# How a Nanobody's Side Chains Met a Family I36 Peptidase Inhibitor

The target was a bacterial protein from Microbacteriaceae, assigned to peptidase inhibitor family I36; the sequence may be one domain of it. The binder was a nanobody, a single antibody domain that reaches its target mostly through three loops, CDR1 to CDR3. Every structure and every binding outcome below was computed; none was measured.

Target sequence: MTALGASAASAAGPAVAPPPAAAAGESCWYAVDTGQSLCVTTGEDLVAAVAEEKGVLLIIPNGETVSGRKVDARREAALAPAGLLASTAVSTIYDDNNYGGGSYTMSVSSGSCATTAFGFTDIGPLGWYNRVSSFKSYGGCKTALFSSTNYGGSTTGYSTSLSSVGSMNDLAKSWRVSG

Starting binder sequence: QVQLQESGGGLVQAGGSLTLSCAVSGLILGITAMGWFRQAPGKEREFVAAIELIGGNTYYTDSVKGRFTISRDNAKNTVFLQMNSLKPEDTAVYYCAARNEVTPDSYGLRSLYAYWGQGTQVTVSS

The two are predicted to dock like this:
Amino acid sequence: MTALGASAASAAGPAVAPPPAAAAGESCWYAVDTGQSLCVTTGEDLVAAVAEEKGVLLIIPNGETVSGRKVDARREAALAPAGLLASTAVSTIYDDNNYGGGSYTMSVSSGSCATTAFGFTDIGPLGWYNRVSSFKSYGGCKTALFSSTNYGGSTTGYSTSLSSVGSMNDLAKSWRVSG
Amino acid sequence: QVQLQESGGGLVQAGGSLTLSCAVSGLILGITAMGWFRQAPGKEREFVAAIELIGGNTYYTDSVKGRFTISRDNAKNTVFLQMNSLKPEDTAVYYCAARNEVTPDSYGLRSLYAYWGQGTQVTVSS
Repeated sequence: MTALGASAASAAGPAVAPPPAAAAGESCWYAVDTGQSLCVTTGEDLVAAVAEEKGVLLIIPNGETVSGRKVDARREAALAPAGLLASTAVSTIYDDNNYGGGSYTMSVSSGSCATTAFGFTDIGPLGWYNRVSSFKSYGGCKTALFSSTNYGGSTTGYSTSLSSVGSMNDLAKSWRVSG
Repeated sequence: QVQLQESGGGLVQAGGSLTLSCAVSGLILGITAMGWFRQAPGKEREFVAAIELIGGNTYYTDSVKGRFTISRDNAKNTVFLQMNSLKPEDTAVYYCAARNEVTPDSYGLRSLYAYWGQGTQVTVSS
């Protein structure tokens, strides 16, 4: 049997680790350009956990709530002097309406939505098929969800945030972020 | 706009080696990866190799692993494909391509590449 995983089977093996699958009640972070990741129980301090466990300062622009905890700019500033490498959040998807429940946060260590799009052509391996009910975007980014893989099918269109994805509820299979 | 220019194609005997180059010019802000695709007569264009411009991660189709190496010149916006141990089935027009997206779960999907060169012919004689 020579079948490898769907989209990446022919690659020489990525230097970037694949994203972790999230269980219900987890909030996960994945840096799309480095492959670093961490999952915590929803409600725990994701930014502190990422700094402690991975040596990365996860920046959440505008003090938005991530993983059920509002990120405080004073706390981000307190962590910055430790010499941590930064990764900036671009989008978070949520299990429940109004940015509730489990979550998955995509971040980048370089670049921005001003010039680059980011995404997953298939959110099944993340454990997120048909789970997204709301989303946020950060730092000038906008997020779209799609009902088919590879950014196909029906779409929410691009928005900075949606407290409810409406008719796309329980349909999302891919997730794209751009400016 | 982004423009891609391939060079280095030609005729080579089986078992031989060839290096392709792809120069990128124009507005290059936001380009995140470069790749090579190839198209043999009567076949669809297929993925060969890609390199991410941030981090330098590389990806290859199975039929070229161990024989082809993609690399870049950090001082220039130039990407290379070193092709060793060439076989007649490597005969194709080779296209350089670039994308301005980061999609860690899909590197060989042709539709994610927005910019393409004109192609360079590689012919491997038996």

Residues were numbered sequentially along each chain, not by an antibody scheme.

In the starting model, CDR3 did most of the work. The backbones of binder Asn100 and Val102 hydrogen-bonded to the backbones of target Ala117 and Gly119, and Val102 and Pro104 packed among target Tyr30, Val32, Phe118 and Phe120. Binder Glu101 formed a salt bridge with target Arg176, while Asp105 hydrogen-bonded around target Thr121 and Asp122. CDR1 met target Thr115 and Thr116, and CDR2 lay near target Pro14 and Ala15. This design was the first running best, and each step changed whichever design held that place.

## Step 1: Leu29Ser and Gly30Ala

Both replacements fell in CDR1. Leu29 had packed against the target's Thr115, and Gly30 had lightly touched Thr115 and Thr116. The predicted verdict on this variant was destabilizing for binding, so the running best stayed. In the shifted pose, Ser29 had no steady contact and Ala30 only grazed Thr115. The loss of leucine's greasy surface may have contributed, though the two changes were not separated.

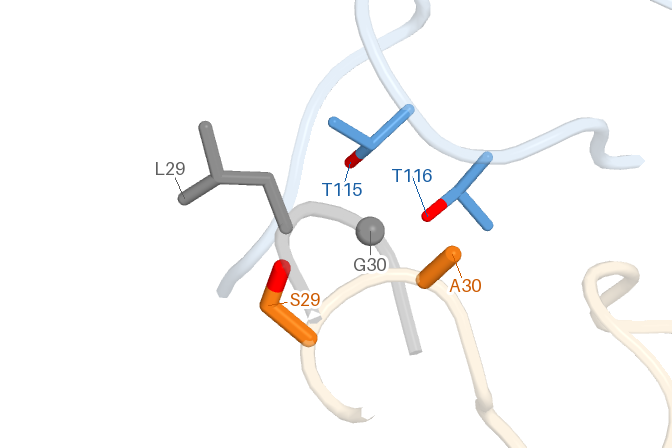
Leu29Ser and Gly30Ala near target Thr115 and Thr116, with old side chains in gray, new ones in orange and target residues in blue. Throughout, dashed lines are the polar contacts of just the one model drawn; the text follows the consensus of the predictions, so the two can differ.

## Step 2: Thr103Val

Thr103, in CDR3, had rested against the target's Gly119 and Tyr151. What was predicted to happen to binding with Thr103Val was that it went down, and the replacement was not kept. The pose shifted, and Val103 now met target Thr121 instead. Valine is close to threonine in size but lacks its hydroxyl, so the lost polarity may have mattered here.

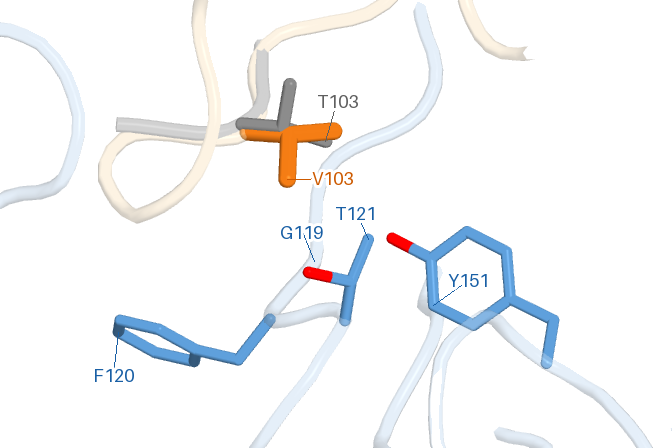
Thr103Val beside target Gly119, Phe120, Thr121 and Tyr151.

## Step 3: Ile54His and Pro104Met

Ile54, in CDR2, had only brushed the target's Ser110. Pro104, in CDR3, had sat against target Tyr30, Val32 and Phe120. The binder bearing both replacements was predicted to engage the target far less tightly than the running best did, and it was dropped. The model could not place it reliably, so no new contacts could be read. Methionine is greasy but more flexible than proline, which may have suited this spot poorly; the histidine could equally have been at fault.

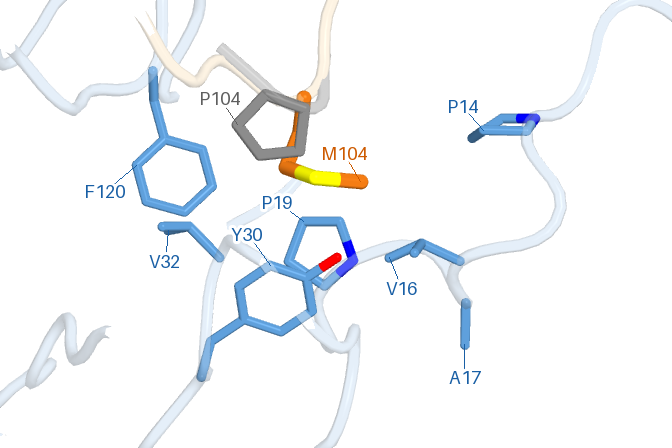
Pro104Met near target Tyr30, Val32 and Phe120, with Pro14, Val16, Ala17 and Pro19 also drawn.

## Step 4: Leu29Gly, Thr32Tyr, Asn57Leu and Asp105Ser

In CDR1, Leu29 had packed against the target's Thr115 and Thr32 against its Thr116. In CDR2, Asn57 had touched target Ala15. In CDR3, Asp105 had lain against target Phe120 and Thr121 and hydrogen-bonded to Thr121 and to the backbone of Thr121 and Asp122. Grafting all four replacements onto the running best was predicted to loosen its grip on the target severely, and none was kept. The binding pose was too uncertain to show what replaced those contacts. Serine is shorter than aspartate and uncharged, a plausible weakness, but four changes at once left the cause open.

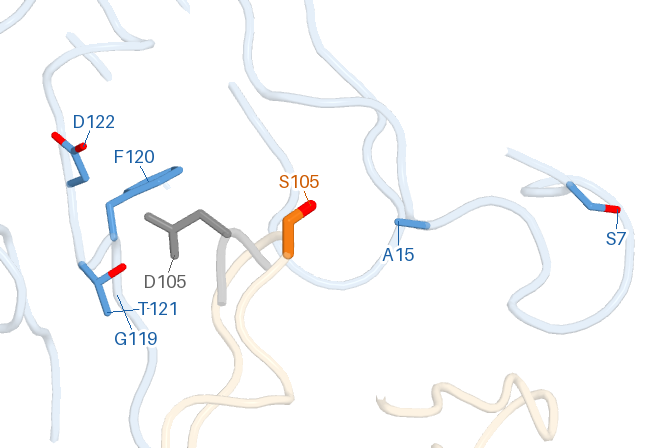
Asp105Ser near target Phe120, Thr121 and Asp122, with Ser7, Ala15 and Gly119 also drawn.

## Step 5: Glu52Ser, Ile54Arg, Asn57Ser and Thr103Val

Three replacements were in CDR2, where Glu52 had grazed the target's Val16, Ile54 its Ser110, and Asn57 had packed against its Ala15. The fourth, Thr103Val, returned to the CDR3 residue that had touched target Gly119 and Tyr151. The predicted verdict on this variant was strongly destabilizing for binding, and the running best stood. Its placement on the target was unreliable. Thr103Val had already been predicted to weaken binding alone, but the larger drop here could not be assigned to any one change.

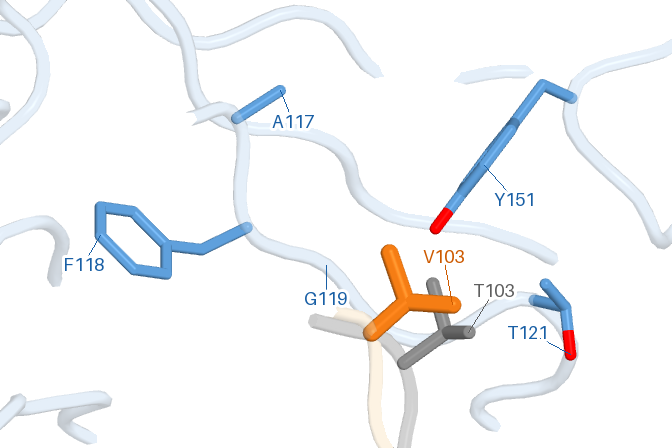
Thr103Val, one of this step's four replacements, near target Ala117, Phe118, Gly119, Thr121 and Tyr151.

## Step 6: Val102Trp and Leu112His

Both residues were in CDR3. Val102 had packed against the target's Val32 and Phe118 while its backbone paired with Ala117 and Gly119; Leu112 had rested on target Tyr151. What was predicted to happen to binding with Val102Trp and Leu112His together was that it went down sharply, and both were discarded. No trustworthy pose emerged. Tryptophan's bulk may have been too much for the space valine had filled, but the loss of greasy Leu112 was an equally open explanation.

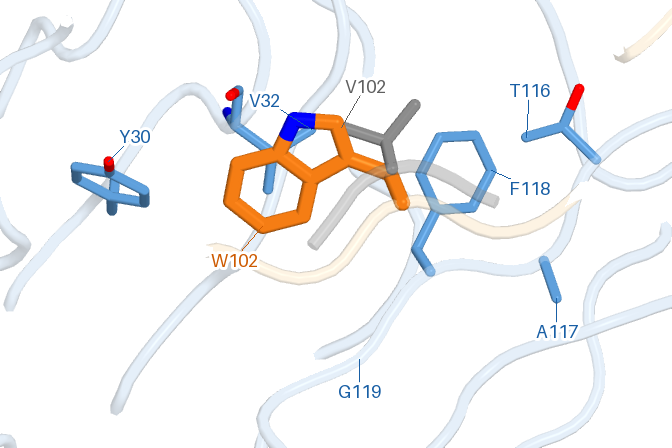
Val102Trp near target Tyr30, Val32, Thr116, Ala117, Phe118 and Gly119.

## Step 7: Gly30Ile, Ala33Gly, Asn57Ser and Val102Leu

In CDR1, Gly30 had lightly touched the target's Thr115 and Thr116, while Ala33 had made no steady contact. Asn57 had met target Ala15, and Val102 had packed against target Val32 and Phe118. The binder bearing all four replacements was predicted to engage the target about as tightly as the running best did, so nothing was carried forward. The pose shifted, yet Leu102 kept Val102's packing and backbone hydrogen bonds. Ile30 gained packing on target Thr115, and Ser57 lightly touched Gly13, Pro14 and Ala15. Leucine and valine are both greasy, which may explain why position 102 kept its contacts.

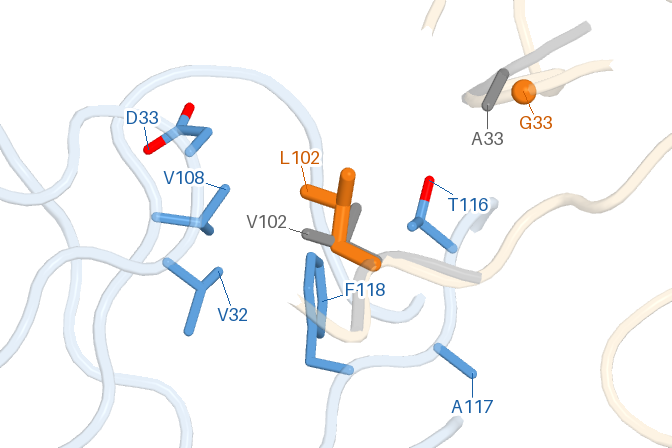
Val102Leu and Ala33Gly near target Val32, Asp33, Val108, Thr116, Ala117 and Phe118.

## Step 8: Ile54Ser

Ile54, in CDR2, had barely reached the target's Ser110. Grafting Ile54Ser onto the running best was predicted to improve its grip on the target, and Ser54 was carried forward in a new running best. Ser54 made no steady contact of its own in this model, so the contacts did not explain the gain. One possibility was that a small polar side chain suited this sparsely contacted spot better than a greasy one.

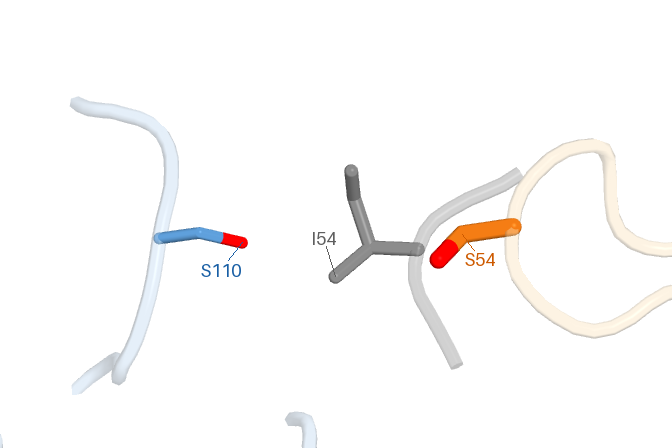
Ile54Ser near target Ser110.

## Step 9: Leu29Ser, Gly55Leu, Asn100Arg and Val102Tyr

Leu29 had packed against the target's Thr115, and Gly55, in CDR2, had made no steady contact. Asn100 had paired through its backbone with target Ala117. Val102 had packed against target Val32 and Phe118, with its backbone bonded to Ala117 and Gly119. The predicted verdict on this variant was stabilizing for binding, and all four replacements joined Ser54 in the running best.

Tyr102 reached target Asp33, Val108 and Thr116 as well as Val32 and Phe118. Leu55 found target Thr34, and Arg100 kept the backbone bond. In exchange, Ser29 only grazed Thr115, and Glu101 lost its packing on Ala117. Tyrosine's larger aromatic surface probably helped, though the gain belonged to the group.

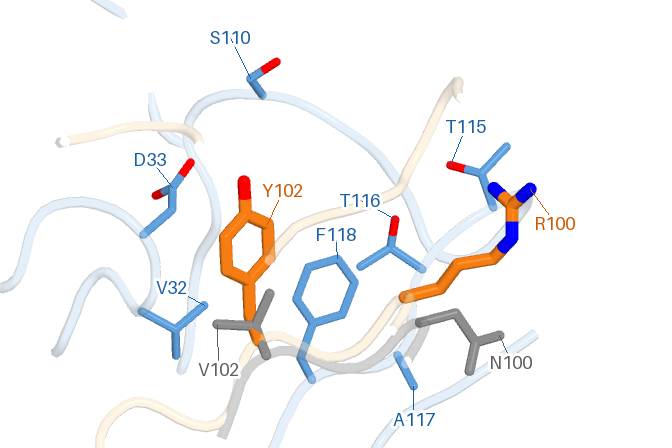
Val102Tyr and Asn100Arg near target Val32, Asp33, Ser110, Thr115, Thr116, Ala117 and Phe118.

## Step 10: Arg99Met and Thr103Val

Arg99, in CDR3, had made no steady contact. Thr103 now packed against the target's Gly119, Thr121 and Tyr151. What was predicted to happen to binding with Arg99Met and Thr103Val together was that it went up, and both were carried forward. Met99 still made no steady contact, and Val103 touched its neighbors only lightly. Elsewhere, the shifted pose let Leu55 pack on target Asp33 and Glu101 on target Ala117 and Phe118. Those indirect gains may have outweighed the weaker contact at 103. Thr103Val had been predicted to hurt the starting design, so its effect seemed to depend on its surroundings.

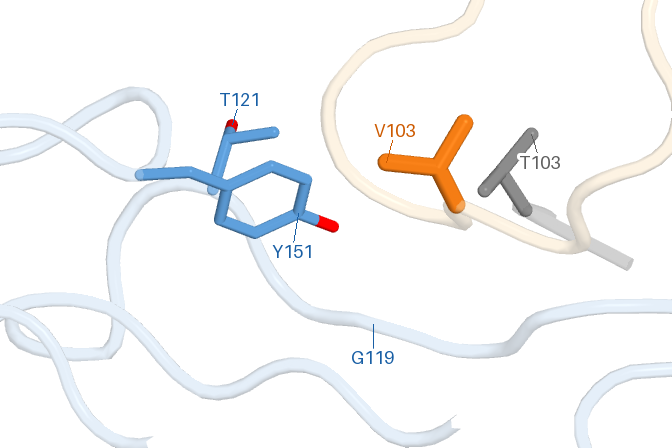
Thr103Val near target Gly119, Thr121 and Tyr151.

## Step 11: Leu55Thr, Asn57Leu, Glu101Asn and Asp105Val

Leu55 had packed against the target's Val16, Asp33 and Thr34, and Asn57 had lightly touched Pro14, Ala15 and Val16. Glu101 had packed against target Ala117, Phe118, Tyr151 and Arg176, with a hydrogen bond to Tyr151 and a salt bridge to Arg176. Asp105 had kept its hydrogen bonds around target Thr121 and Asp122. The binder bearing all four replacements was predicted to engage the target far less tightly than the running best did, and it was set aside. Its pose was not dependable. Asparagine carries no charge to pair with Arg176, a likely cost, but not one this group could isolate.

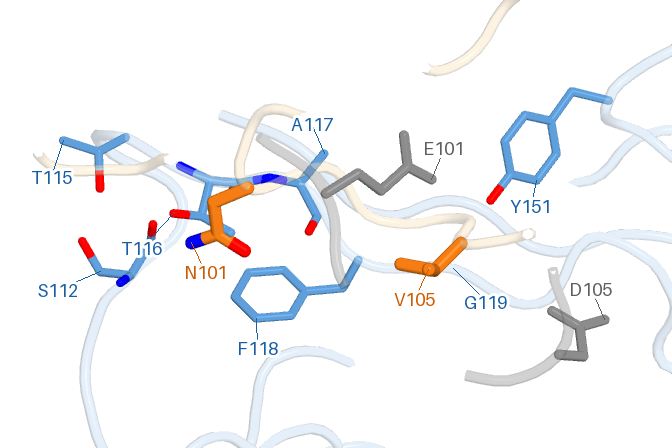
Glu101Asn and Asp105Val, with the variant laid onto the earlier design's pose, near target Ser112, Thr115, Thr116, Ala117, Phe118, Gly119 and Tyr151.

## Step 12: Val103Ile

Val103 had made light contact with the target's Gly119, Thr121 and Tyr151. Grafting Val103Ile onto the running best was predicted to loosen its grip on the target, so valine stayed. Ile103 packed more firmly against Gly119, but binder Ser106 lost its packing on target Thr121. The added bulk may have cost more nearby than it gained.

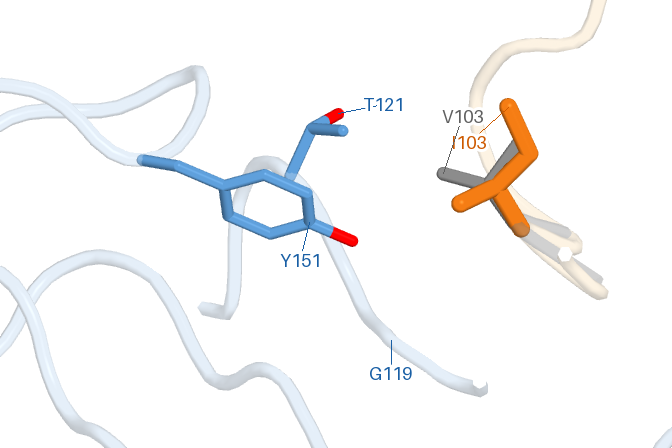
Val103Ile near target Gly119, Thr121 and Tyr151.

## Step 13: Gly56Asp and Glu101Arg

Gly56, in CDR2, had made no steady contact. Glu101 had held its salt bridge to the target's Arg176, its hydrogen bond to Tyr151, and its packing on both residues and on Ala117 and Phe118. The predicted verdict on this variant was strongly destabilizing for binding, and neither replacement was kept. The model gave no reliable placement. Arginine would put positive charge where glutamate had faced a positively charged target residue, a probable cause, although Gly56Asp was not tested separately.

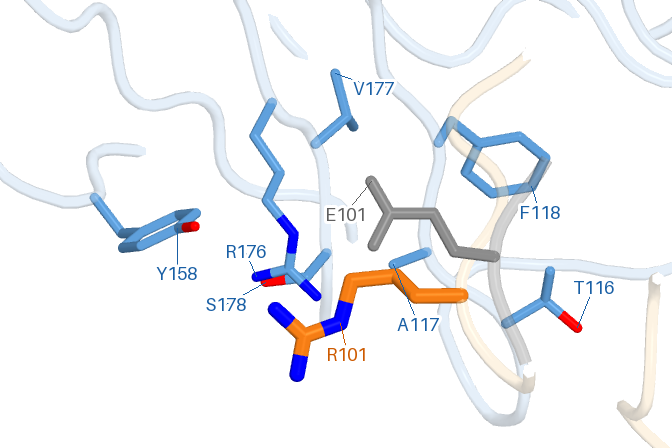
Glu101Arg, with the variant laid onto the earlier design's pose, near target Thr116, Ala117, Phe118, Tyr158, Arg176, Val177 and Ser178.

## Step 14: Thr32Asp and Ser54Gly

Thr32, in CDR1, had lightly touched the target's Thr116. Ser54 by now packed against target Asp33, and its side chain hydrogen-bonded to that residue's backbone. What was predicted to happen to binding with Thr32Asp and Ser54Gly together was that it went down sharply, and the running best held. The pose was again too uncertain to read. Glycine has no side chain to make serine's hydrogen bond, which may have contributed alongside the new charge at 32.

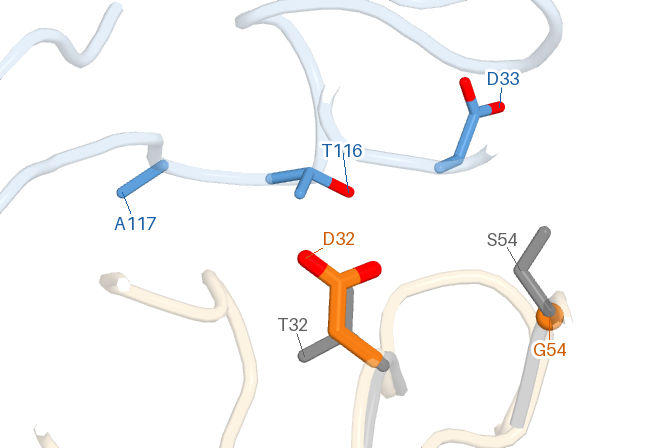
Ser54Gly and Thr32Asp, with the variant laid onto the earlier design's pose, near target Asp33, Thr116 and Ala117.

## Step 15: Asn57Leu

Asn57 had made light contact with the target's Pro14, Ala15 and Val16. The binder bearing Asn57Leu was predicted to engage the target about as tightly as the running best did, so asparagine was retained. Leu57 packed more firmly on Val16, a natural greasy pairing, but that contact brought no clear predicted benefit.

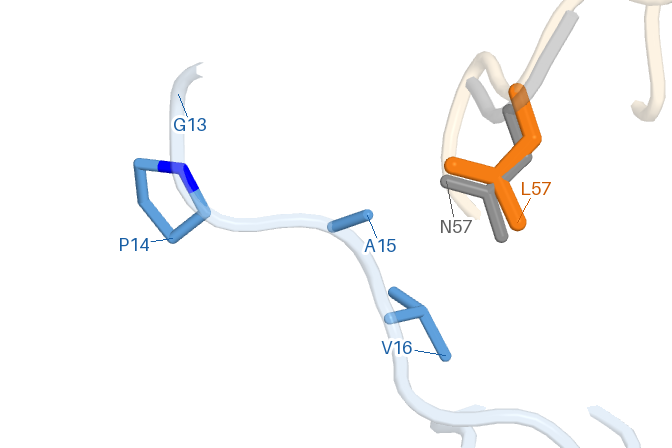
Asn57Leu near target Gly13, Pro14, Ala15 and Val16.

## Step 16: Asn57Val and Tyr102Asn

Asn57 had touched the target's Pro14, Ala15 and Val16. Tyr102 had packed among target Val32, Asp33, Val108, Thr116 and Phe118, with its backbone paired to Ala117 and Gly119. Grafting both replacements onto the running best was predicted to loosen its grip on the target severely, and neither was kept.

Asn102 kept the backbone bonds and its contact with Val32 and Phe118, but lost the rest. Ser54 lost its contacts with Asp33, and Leu55 lost Val16. New contacts from Arg100 to the backbone of Thr115, and from Val103 to Gly119 and Phe120, did not compensate. The loss of tyrosine's aromatic surface was a likely contributor, though Asn57Val came with it.

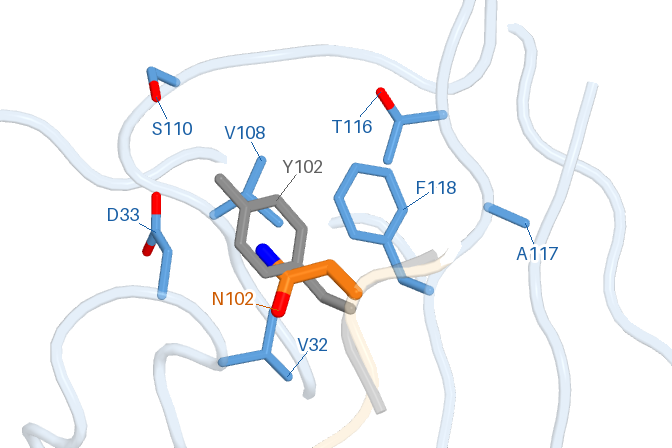
Tyr102Asn near target Val32, Asp33, Val108, Ser110, Thr116, Ala117 and Phe118.

## Step 17: Asp105Tyr

Asp105 had packed against the target's Phe120 and Thr121 and hydrogen-bonded to Thr121 and to the backbone of Thr121 and Asp122. The predicted verdict on this variant was neutral for binding, so aspartate stayed. In a shifted pose, Tyr105 packed against target Val16, Ala17, Pro18 and Pro19, and hydrogen-bonded to Tyr30 and to the backbone of Ala17, while Leu55 lost Val16. Tyrosine's broad, partly polar surface may have made up for the lost aspartate contacts.

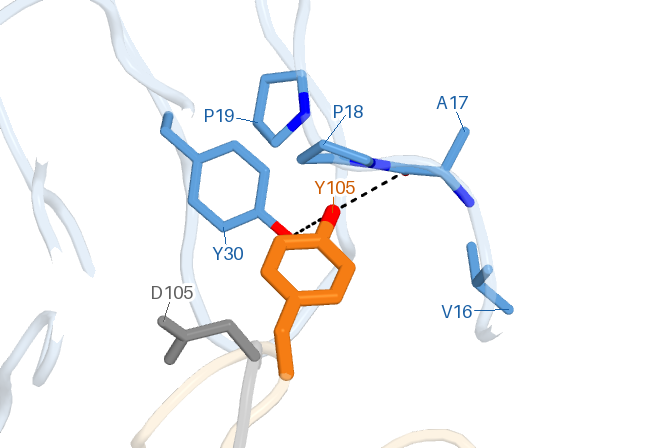
Asp105Tyr, with the old binder laid onto the new pose, near target Val16, Ala17, Pro18, Pro19 and Tyr30.

## The Final Design

The overall best was the design reached in Step 10. It carried Leu29Ser, Ile54Ser, Gly55Leu, Arg99Met, Asn100Arg, Val102Tyr and Thr103Val, and it was predicted to bind far better than the starting design.

Final binder sequence: QVQLQESGGGLVQAGGSLTLSCAVSGLISGITAMGWFRQAPGKEREFVAAIELSLGNTYYTDSVKGRFTISRDNAKNTVFLQMNSLKPEDTAVYYCAAMREYVPDSYGLRSLYAYWGQGTQVTVSS

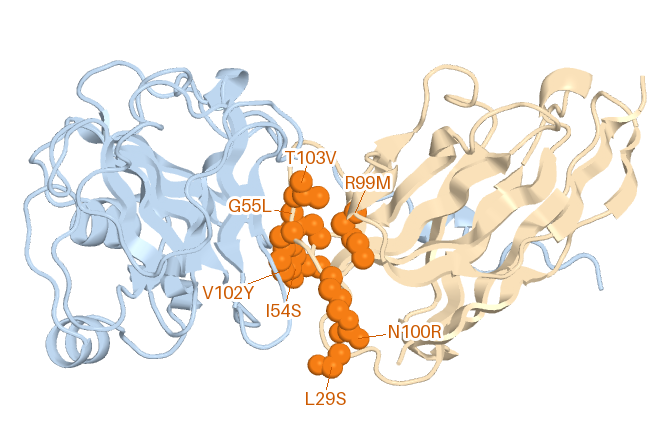
The whole final complex, with the target in pale blue, the binder in pale orange and the side chains that differ from the start as orange spheres.

## What This Target Wanted from a Binder

The predictions favored a CDR3 that paired its backbone with target Ala117 and Gly119 and placed a broad aromatic side chain at 102. Tyrosine there came with a gain and asparagine with a large loss, each in company; leucine looked tolerable, while tryptophan failed alongside another change.

At 101, they favored negative charge facing target Arg176. Both neutral and positive replacements accompanied large losses, though never alone. Greasy Pro104 and Leu112 were worth keeping, on similarly shared evidence. Position 105 was more open: aspartate served well, and tyrosine alone matched it by using other contacts. Position 103 depended on context, since valine hurt the start but belonged to a later gain, while isoleucine was worse.

In CDR2, small, polar serine at 54 had the clearest support, having been tested alone. Leucine at 55 gave useful greasy contact near target Val16 and Thr34, but arrived with other changes. Position 57 tolerated leucine without gain.

The main things to avoid were reversing the charge at 101, stripping the aromatic surface from 102, and assuming that more contact at one position meant better binding overall.